Student: How does a binder grip a surface where greasy side chains sit among acidic ones, when covering a charge means stripping away its water? The target is ribonucleoside-diphosphate reductase from Afipia, possibly just one domain of it, and the binder is a nanobody.

Target sequence: MTRQRLPNRRFNETFEFQHAGVNFTASYGRDDGGKIKELFLSGGKAGSVIEAMMSDASTSISIALQSGVKPHELAHSMVRNPDGQPASPLGVVLDDMVMG

Starting nanobody: EVQLVESGGGLVEAGGSLRLSCVASGLTVDDYSMAWFRQVPGQEREFVSHIEARLGNTYYADSVKGRFTISRDNAKNAMYLQMNELKPDDTAVYYCAAARGILVPRRDPNRYSFWGQGTQVTVSS

Predicted starting complex, target first:
Amino acid sequence: MTRQRLPNRRFNETFEFQHAGVNFTASYGRDDGGKIKELFLSGGKAGSVIEAMMSDASTSISIALQSGVKPHELAHSMVRNPDGQPASPLGVVLDDMVMG
Amino acid sequence: EVQLVESGGGLVEAGGSLRLSCVASGLTVDDYSMAWFRQVPGQEREFVSHIEARLGNTYYADSVKGRFTISRDNAKNAMYLQMNELKPDDTAVYYCAAARGILVPRRDPNRYSFWGQGTQVTVSS
Repeated sequence: MTRQRLPNRRFNETFEFQHAGVNFTASYGRDDGGKIKELFLSGGKAGSVIEAMMSDASTSISIALQSGVKPHELAHSMVRNPDGQPASPLGVVLDDMVMG
Repeated sequence: EVQLVESGGGLVEAGGSLRLSCVASGLTVDDYSMAWFRQVPGQEREFVSHIEARLGNTYYADSVKGRFTISRDNAKNAMYLQMNELKPDDTAVYYCAAARGILVPRRDPNRYSFWGQGTQVTVSS
């Protein structure tokens, strides 16, 4: 699978949301066809391990999307609460990507 | 055809309560992030409250926090705004709005695709 990097940012959508009482910010980067290929997710306490892990997860998800992995494949792999809702802010973002 | 129909507006004395309803057809409210906006003639629409698709997380403008409660009833395909401790400054036309998806820039009226006709709320002193 060959990664296709975004050449330049053309449009960047930014969203604020809460998950488990914590505020998060997500940004989507889209390619020329309008498909999301890049994610930036931040939140929690600045400098925390949680913030660092989300940054690394965002980078990993971006590489996967740029390598042809579909959003629904990623969303299906995320941890879920017993009620079926996403257990993490990454799951929220991926479910949002799948909804369109 | 998507339709959002507000009801429940009216005249109320300061300190009183009203409950606004927004009944949807042509969409499933659980799949839409939904919001209330309000507008005084000659002013831009003001964000009041928002409920996220699926998850149901709620957000409020600072001016209404603690007094207003947004909720959703998937069985009735409706959204509600319970307005308590009403003030004359709450007088406005209230609009419900909807956008597909969980993540929506909630405070920007231009990001909502569907709008109701509005219902007048008047709070007398």

Tutor: It has to cover the nonpolar parts while offering the polar groups new partners. Here, all structures and changes in binding are predictions, not measurements. Numbering runs sequentially along each chain, without an antibody scheme. At the start, the binder's CDR2 and CDR3 loops meet the target's strand around Phe15 to Gln18, its helix around Val92 to Met99, and nearby loops. Each variant is compared with the working design, the best so far.

Student: Before I order L55F/I102L, does it hurt binding?

Tutor: Yes, predicted binding suffers badly. The binder's Leu55, in CDR2, rests against target Gln85, Pro86 and Val92. Its Ile102, in CDR3, lies against target Asp95, Asp96 and Met99, with a backbone hydrogen bond to Asp96. The variant has no reliable pose. Both substitutions stay hydrophobic, so shape may be the trouble, but neither can be blamed individually.

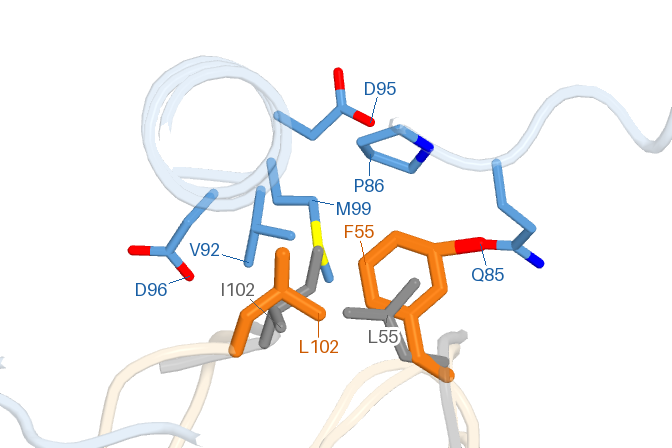
L55F/I102L near target Gln85, Pro86, Val92, Asp95, Asp96 and Met99, with old side chains gray, new ones orange and target residues blue. The close-ups each come from a single predicted structure, whose polar contacts are dashed; only those that persist from model to model count as bonds in the text.

Student: Should L55Y/R106F be considered a gain-of-binding variant?

Tutor: Yes, it gains predicted binding and becomes the working design. Binder Tyr55 keeps target Gln85 and Pro86, gives up Val92 and adds a hydrogen bond to Asp95, plausibly through its hydroxyl. In CDR3, Phe106 simply leans on target Glu16, where Arg106 made a salt bridge and a hydrogen bond to the backbone. The binder's Arg107 takes over the salt bridge, and its Pro105 gains contact with target Glu13. The two substitutions share the credit.

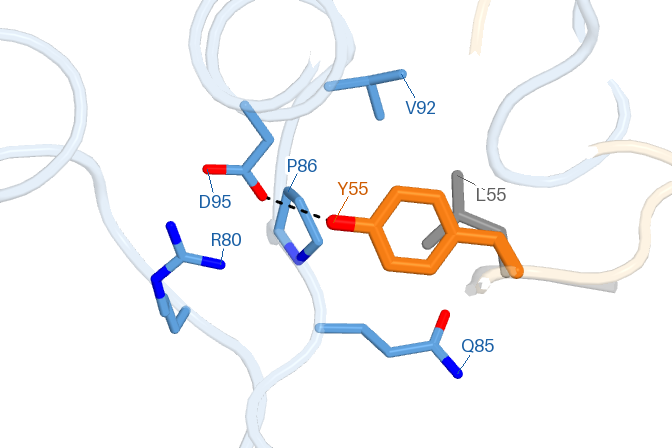
L55Y beside target Arg80, Gln85, Pro86, Val92 and Asp95.

Student: If we introduce R54K/L103E, should we expect improvement?

Tutor: No, expect a steep decline. Binder Arg54, in CDR2, touches target Met99. Binder Leu103, in CDR3, nestles against target Phe15, Phe17, Val93 and Asp96, and its backbone hydrogen-bonds to Asp96. No convincing complex emerges for the variant. A glutamate among hydrophobic residues and beside an aspartate looks costly, though the lysine may contribute.

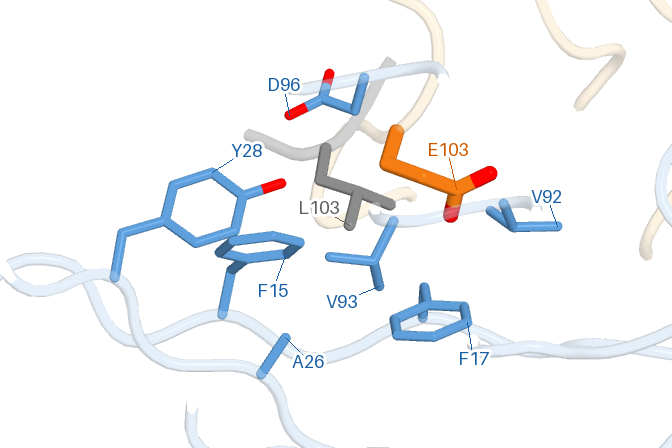
L103E among target Phe15, Phe17, Tyr28, Val92, Val93 and Asp96.

Student: What is the expected affinity change for G101D/P105L?

Tutor: A large predicted decrease. In CDR3, Gly101 only grazes target Asp96 and Met99, while Pro105 sits against target Glu13 and Phe15. The variant cannot be placed with confidence. Aspartate might be repelled by the target's Asp96, and losing both glycine and proline might reshape the loop.

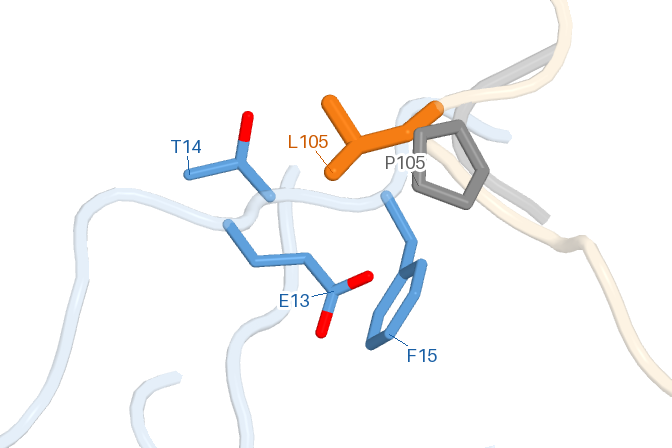
P105L laid onto the earlier design's pose, near target Glu13, Thr14 and Phe15.

Student: Is V104G a favourable change?

Tutor: No, it is predicted to be unfavourable. Position 104 in CDR3 just brushes target Phe15, as valine or glycine. Binder Tyr55 and Leu103 gain contact with target Val92, but the salt bridge from binder Arg111 to target Glu13 disappears. Perhaps valine steadies the loop and glycine lets it shift.

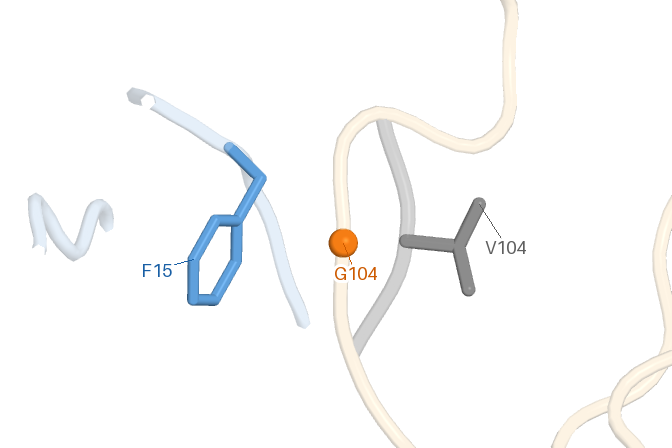
V104G next to target Phe15.

Student: Is L103Y/F106K worth synthesizing for tighter binding?

Tutor: No, it is predicted to bind far worse. With no dependable pose, neither the binder's Leu103 packing nor its Phe106 contact with target Glu16 has a clear replacement. Tyrosine may be too bulky for the space by target Phe15 and Phe17. Lysine seems a weaker suspect, since the starting design accommodates a positive charge at 106, but the pair leaves that open.

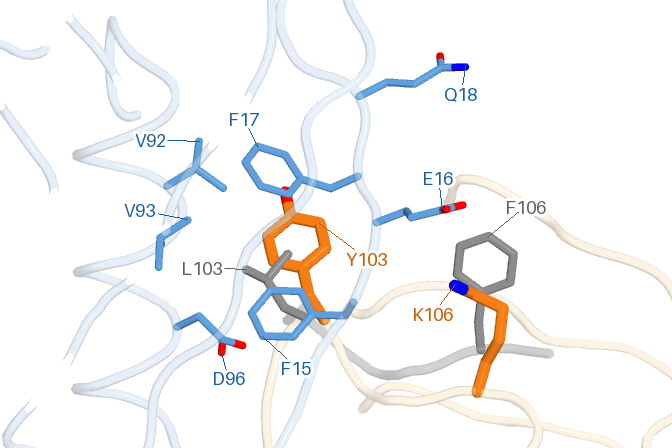
L103Y/F106K with target Phe15, Glu16, Phe17, Val93 and Asp96.

Student: Would ordering E52H mean giving up any binding?

Tutor: Yes, a great deal, by prediction. Binder Glu52, in CDR2, makes only glancing contact with target Phe17 and Gln18, yet histidine leaves no credible pose. Such light contacts don't explain the loss. The glutamate may support the binder's own loops.

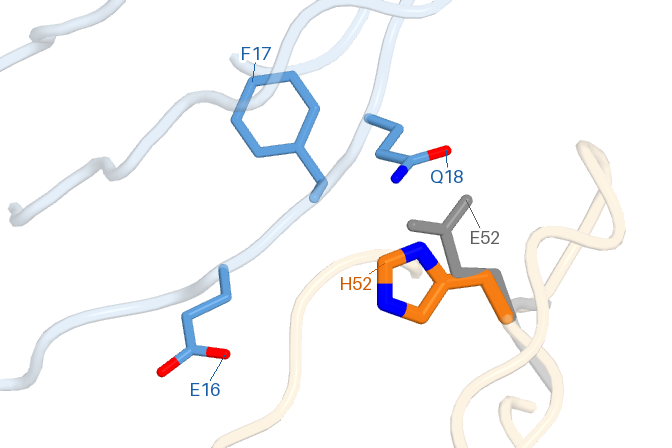
E52H near target Glu16, Phe17 and Gln18.

Student: Does R107F count as a gain of binding?

Tutor: No, it loses heavily in the prediction. Binder Arg107, in CDR3, supplies the salt bridge to target Glu16, and with phenylalanine the binding arrangement becomes uncertain. Since position 106 is already aromatic, this probably leaves the acid without a charged partner.

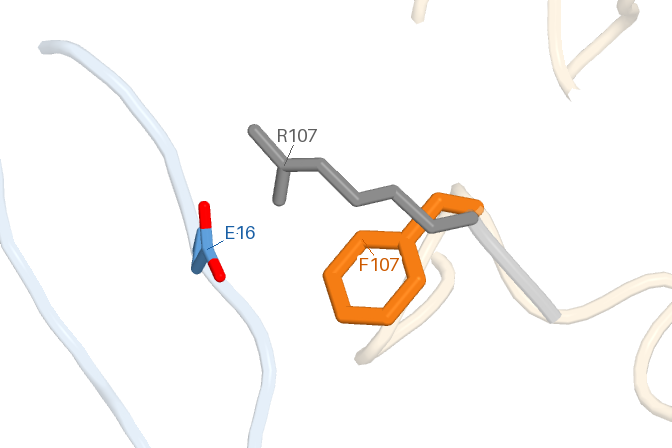
R107F laid onto the earlier design's pose, beside target Glu16.

Student: Should we expect R54L/Y59L to improve the binder?

Tutor: No, expect a decline. Leu54 touches target Met99 as the arginine did, and binder Ala53 joins it. But Tyr59, in CDR2, lay against target Phe17 and Gln18 and hydrogen-bonded to the Gln18 backbone, whereas Leu59 keeps only the Gln18 packing. Binder Asn57 also loses its bond to that backbone, and Arg107 its salt bridge. The contacts point toward the missing tyrosine, without isolating it.

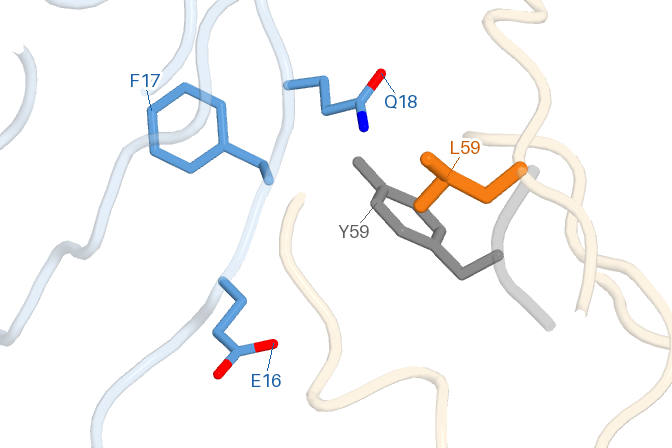
Y59L alongside target Glu16, Phe17 and Gln18.

Student: What should P105A do to affinity?

Tutor: A large decrease is predicted. The binder's proline lies against target Glu13 and Phe15, and alanine yields no trustworthy pose. This time the substitution stands alone, so the proline itself appears to matter, probably because its ring both packs and constrains the CDR3 backbone.

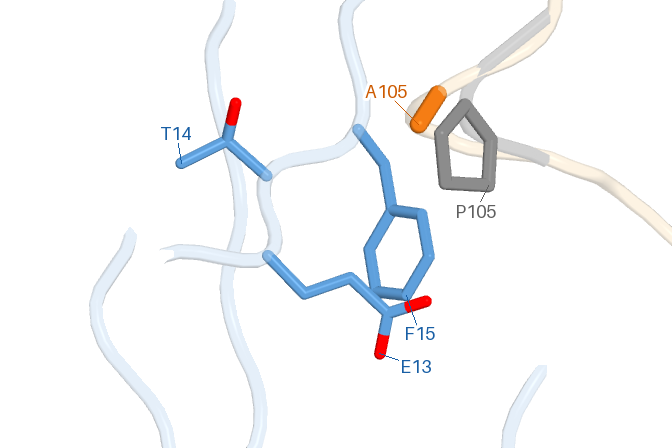
P105A laid onto the earlier design's pose, near target Glu13, Thr14 and Phe15.

Student: Could you say whether L103I is favourable?

Tutor: It is strongly unfavourable in the prediction, with no settled pose. Isoleucine matches leucine in size and is just as greasy, but it branches closer to the backbone. That may spoil the fit against target Phe15, Phe17 and Val93, or disturb the backbone bond to Asp96. Hydrophobicity alone seems insufficient here.

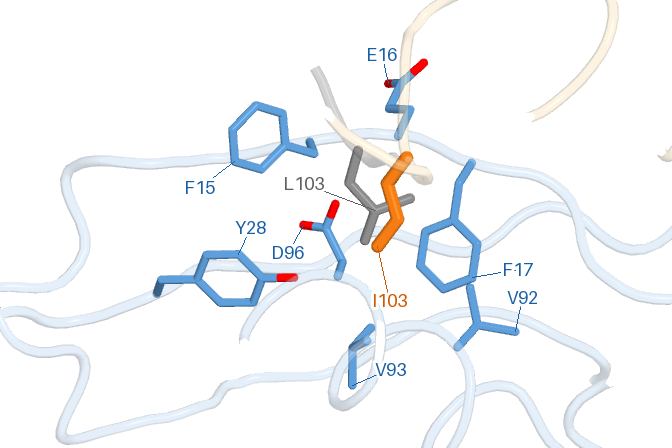
L103I among target Phe15, Phe17, Tyr28, Val92, Val93 and Asp96.

Student: If my goal is tighter binding, is Y59K/R107N worth making?

Tutor: No, it is expected to bind worse. Neither new residue keeps a lasting target contact, so the binder loses Tyr59's hold on target Phe17 and Gln18 and Arg107's bridge to Glu16. Binder Asn57 switches from the target's Gln18 backbone to Gln85, and binder Pro105 leaves Glu13 and Phe15. The grip on the strand seems to loosen broadly, and either substitution could be responsible.

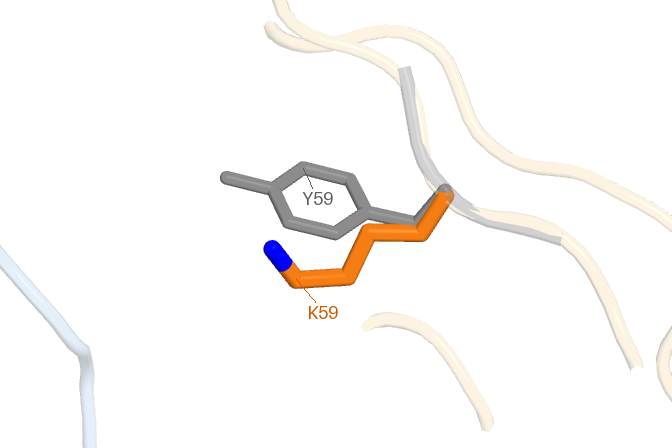
Y59K with the old binder laid onto the new pose, and no target residue close enough to draw.

Student: Before S113D goes on the order sheet, does it hurt binding?

Tutor: No, it is predicted to help, and it joins L55Y/R106F in the working design. Neither serine nor aspartate at this CDR3 position holds a steady contact with the target, so the contacts don't explain the gain. An effect on loop conformation is one guess.

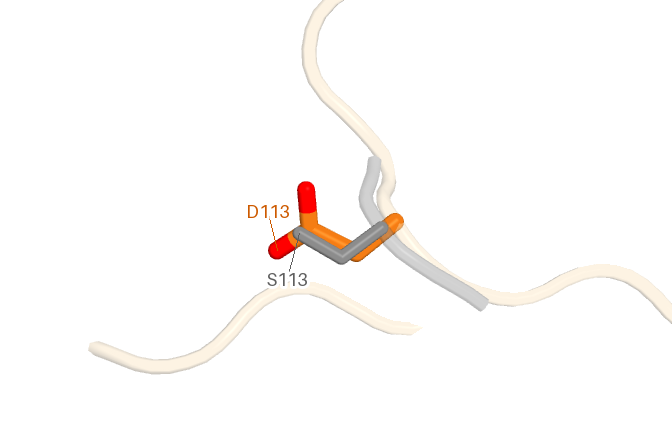
S113D, with no target residue close enough to draw.

Student: Would you call N110D a gain-of-binding variant?

Tutor: No, predicted binding is about the same, so it is not carried forward. Binder Asn110, in CDR3, has no persistent contact, while Asp110 makes a backbone hydrogen bond to target Arg3. An exposed bond may merely replace one to water.

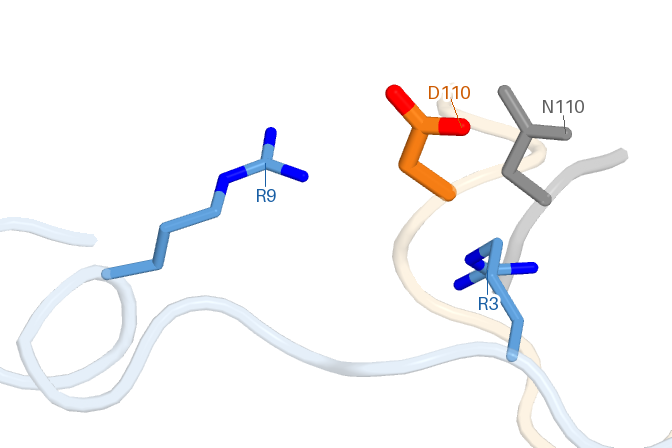
N110D near target Arg3 and Arg9.

Student: If we introduce L103R, should the binder improve?

Tutor: No, expect a severe decline. Arginine could in principle pair with target Asp96, but no confident placement is found. It would bring a long, charged side chain to where leucine meets target Phe15, Phe17 and Val93. Along with the isoleucine result, this suggests that the patch selects for both shape and nonpolar character.

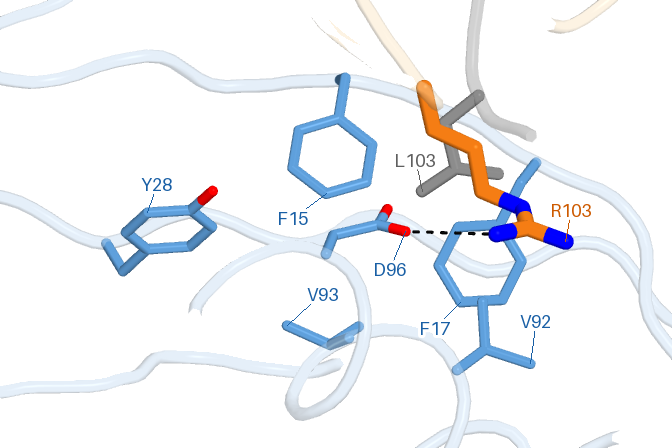
L103R among target Phe15, Phe17, Tyr28, Val92, Val93 and Asp96.

Student: What affinity change is expected for R111P?

Tutor: A predicted decrease. Binder Arg111, in CDR3, forms a salt bridge with target Glu13, and proline makes no stable contact. The same bridge goes missing with V104G, which supports its value, though proline may also distort the backbone.

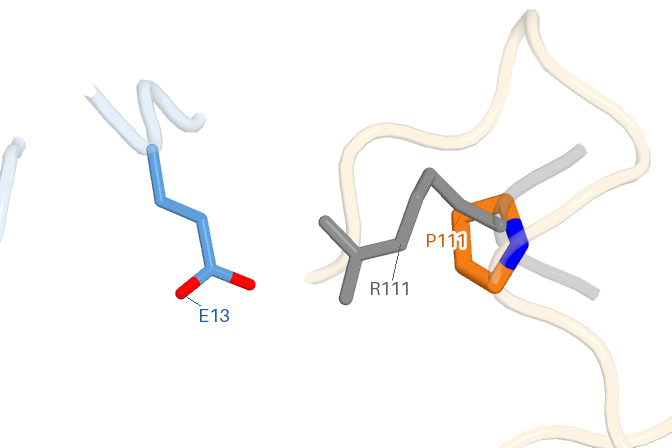
R111P beside target Glu13.

Student: Is V29F favourable for binding?

Tutor: Yes, it is predicted to be favourable and enters the working design. Position 29 lies in CDR1, and neither residue engages the target consistently, so the interface offers no explanation. The larger ring might pack better within the nanobody.

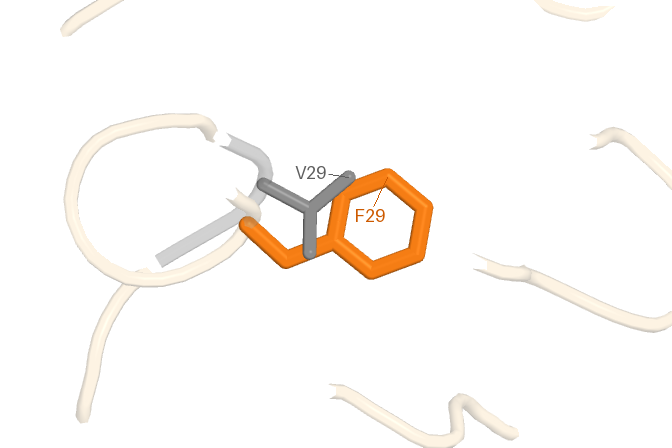
V29F, with no target residue close enough to draw.

Student: Is Y55D worth synthesizing for a tighter binder?

Tutor: No, its predicted binding is far worse. Binder Tyr55 covers target Gln85 and Pro86 and hydrogen-bonds to Asp95, while the aspartate variant has no reliable pose. The likely costs are lost packing surface and a negative charge near the target's Asp95.

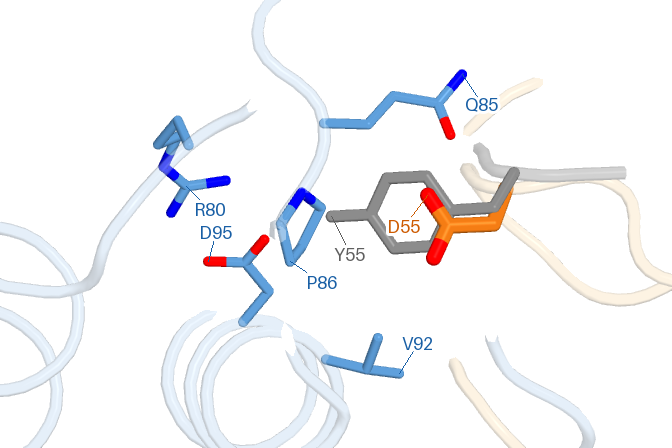
Y55D laid onto the earlier design's pose, near target Arg80, Gln85, Pro86, Val92 and Asp95.

Student: Which design comes out best overall?

Tutor: The one carrying V29F/L55Y/R106F/S113D. It is predicted to bind far better than the start, although its modelled interface is only moderately confident.

Final nanobody: EVQLVESGGGLVEAGGSLRLSCVASGLTFDDYSMAWFRQVPGQEREFVSHIEARYGNTYYADSVKGRFTISRDNAKNAMYLQMNELKPDDTAVYYCAAARGILVPFRDPNRYDFWGQGTQVTVSS

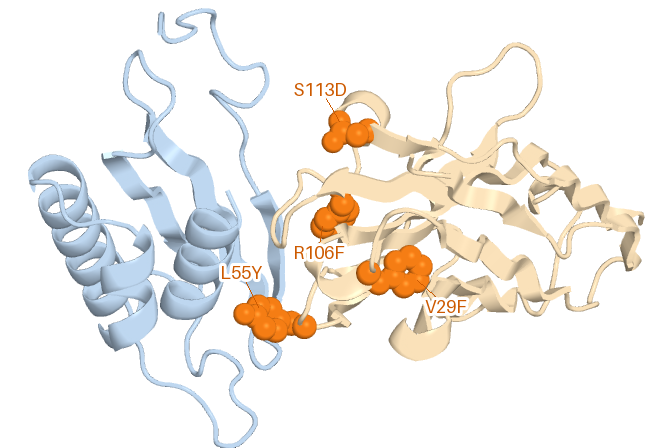
The whole final complex, with the target pale blue, the binder pale orange and side chains that differ from the start as orange spheres.

Student: So what does this target want from a binder?

Tutor: The predictions favor a precisely shaped hydrophobic centre in CDR3. Binder Leu103 fits against target Phe15, Phe17 and Val93, with Pro105 on Glu13 and Phe15. Binder Ile102 lies along the target helix, and the backbones of 102 and 103 bond to target Asp96. In the final model, binder Arg100 also holds target Met99.

Around that centre, they favor partners for the target's polar groups. Binder Arg107 pairs with Glu16 and Arg111 with Glu13, despite a nearby like charge on target Arg10. Binder Tyr55 packs while bonding to Asp95, and Tyr59 and Asn57 bond to the Gln18 backbone. Phenylalanine is acceptable at binder position 106, with Arg107 serving the acid. Binder Phe29 and Asp113 are also favored, for reasons the contacts don't reveal.

Avoid charge or altered branching at binder position 103, an acid at 55, and removing Pro105 or the salt-bridging arginines. Treat lightly touching residues such as binder Glu52 and Val104 with care too, since replacing them can still cost predicted binding.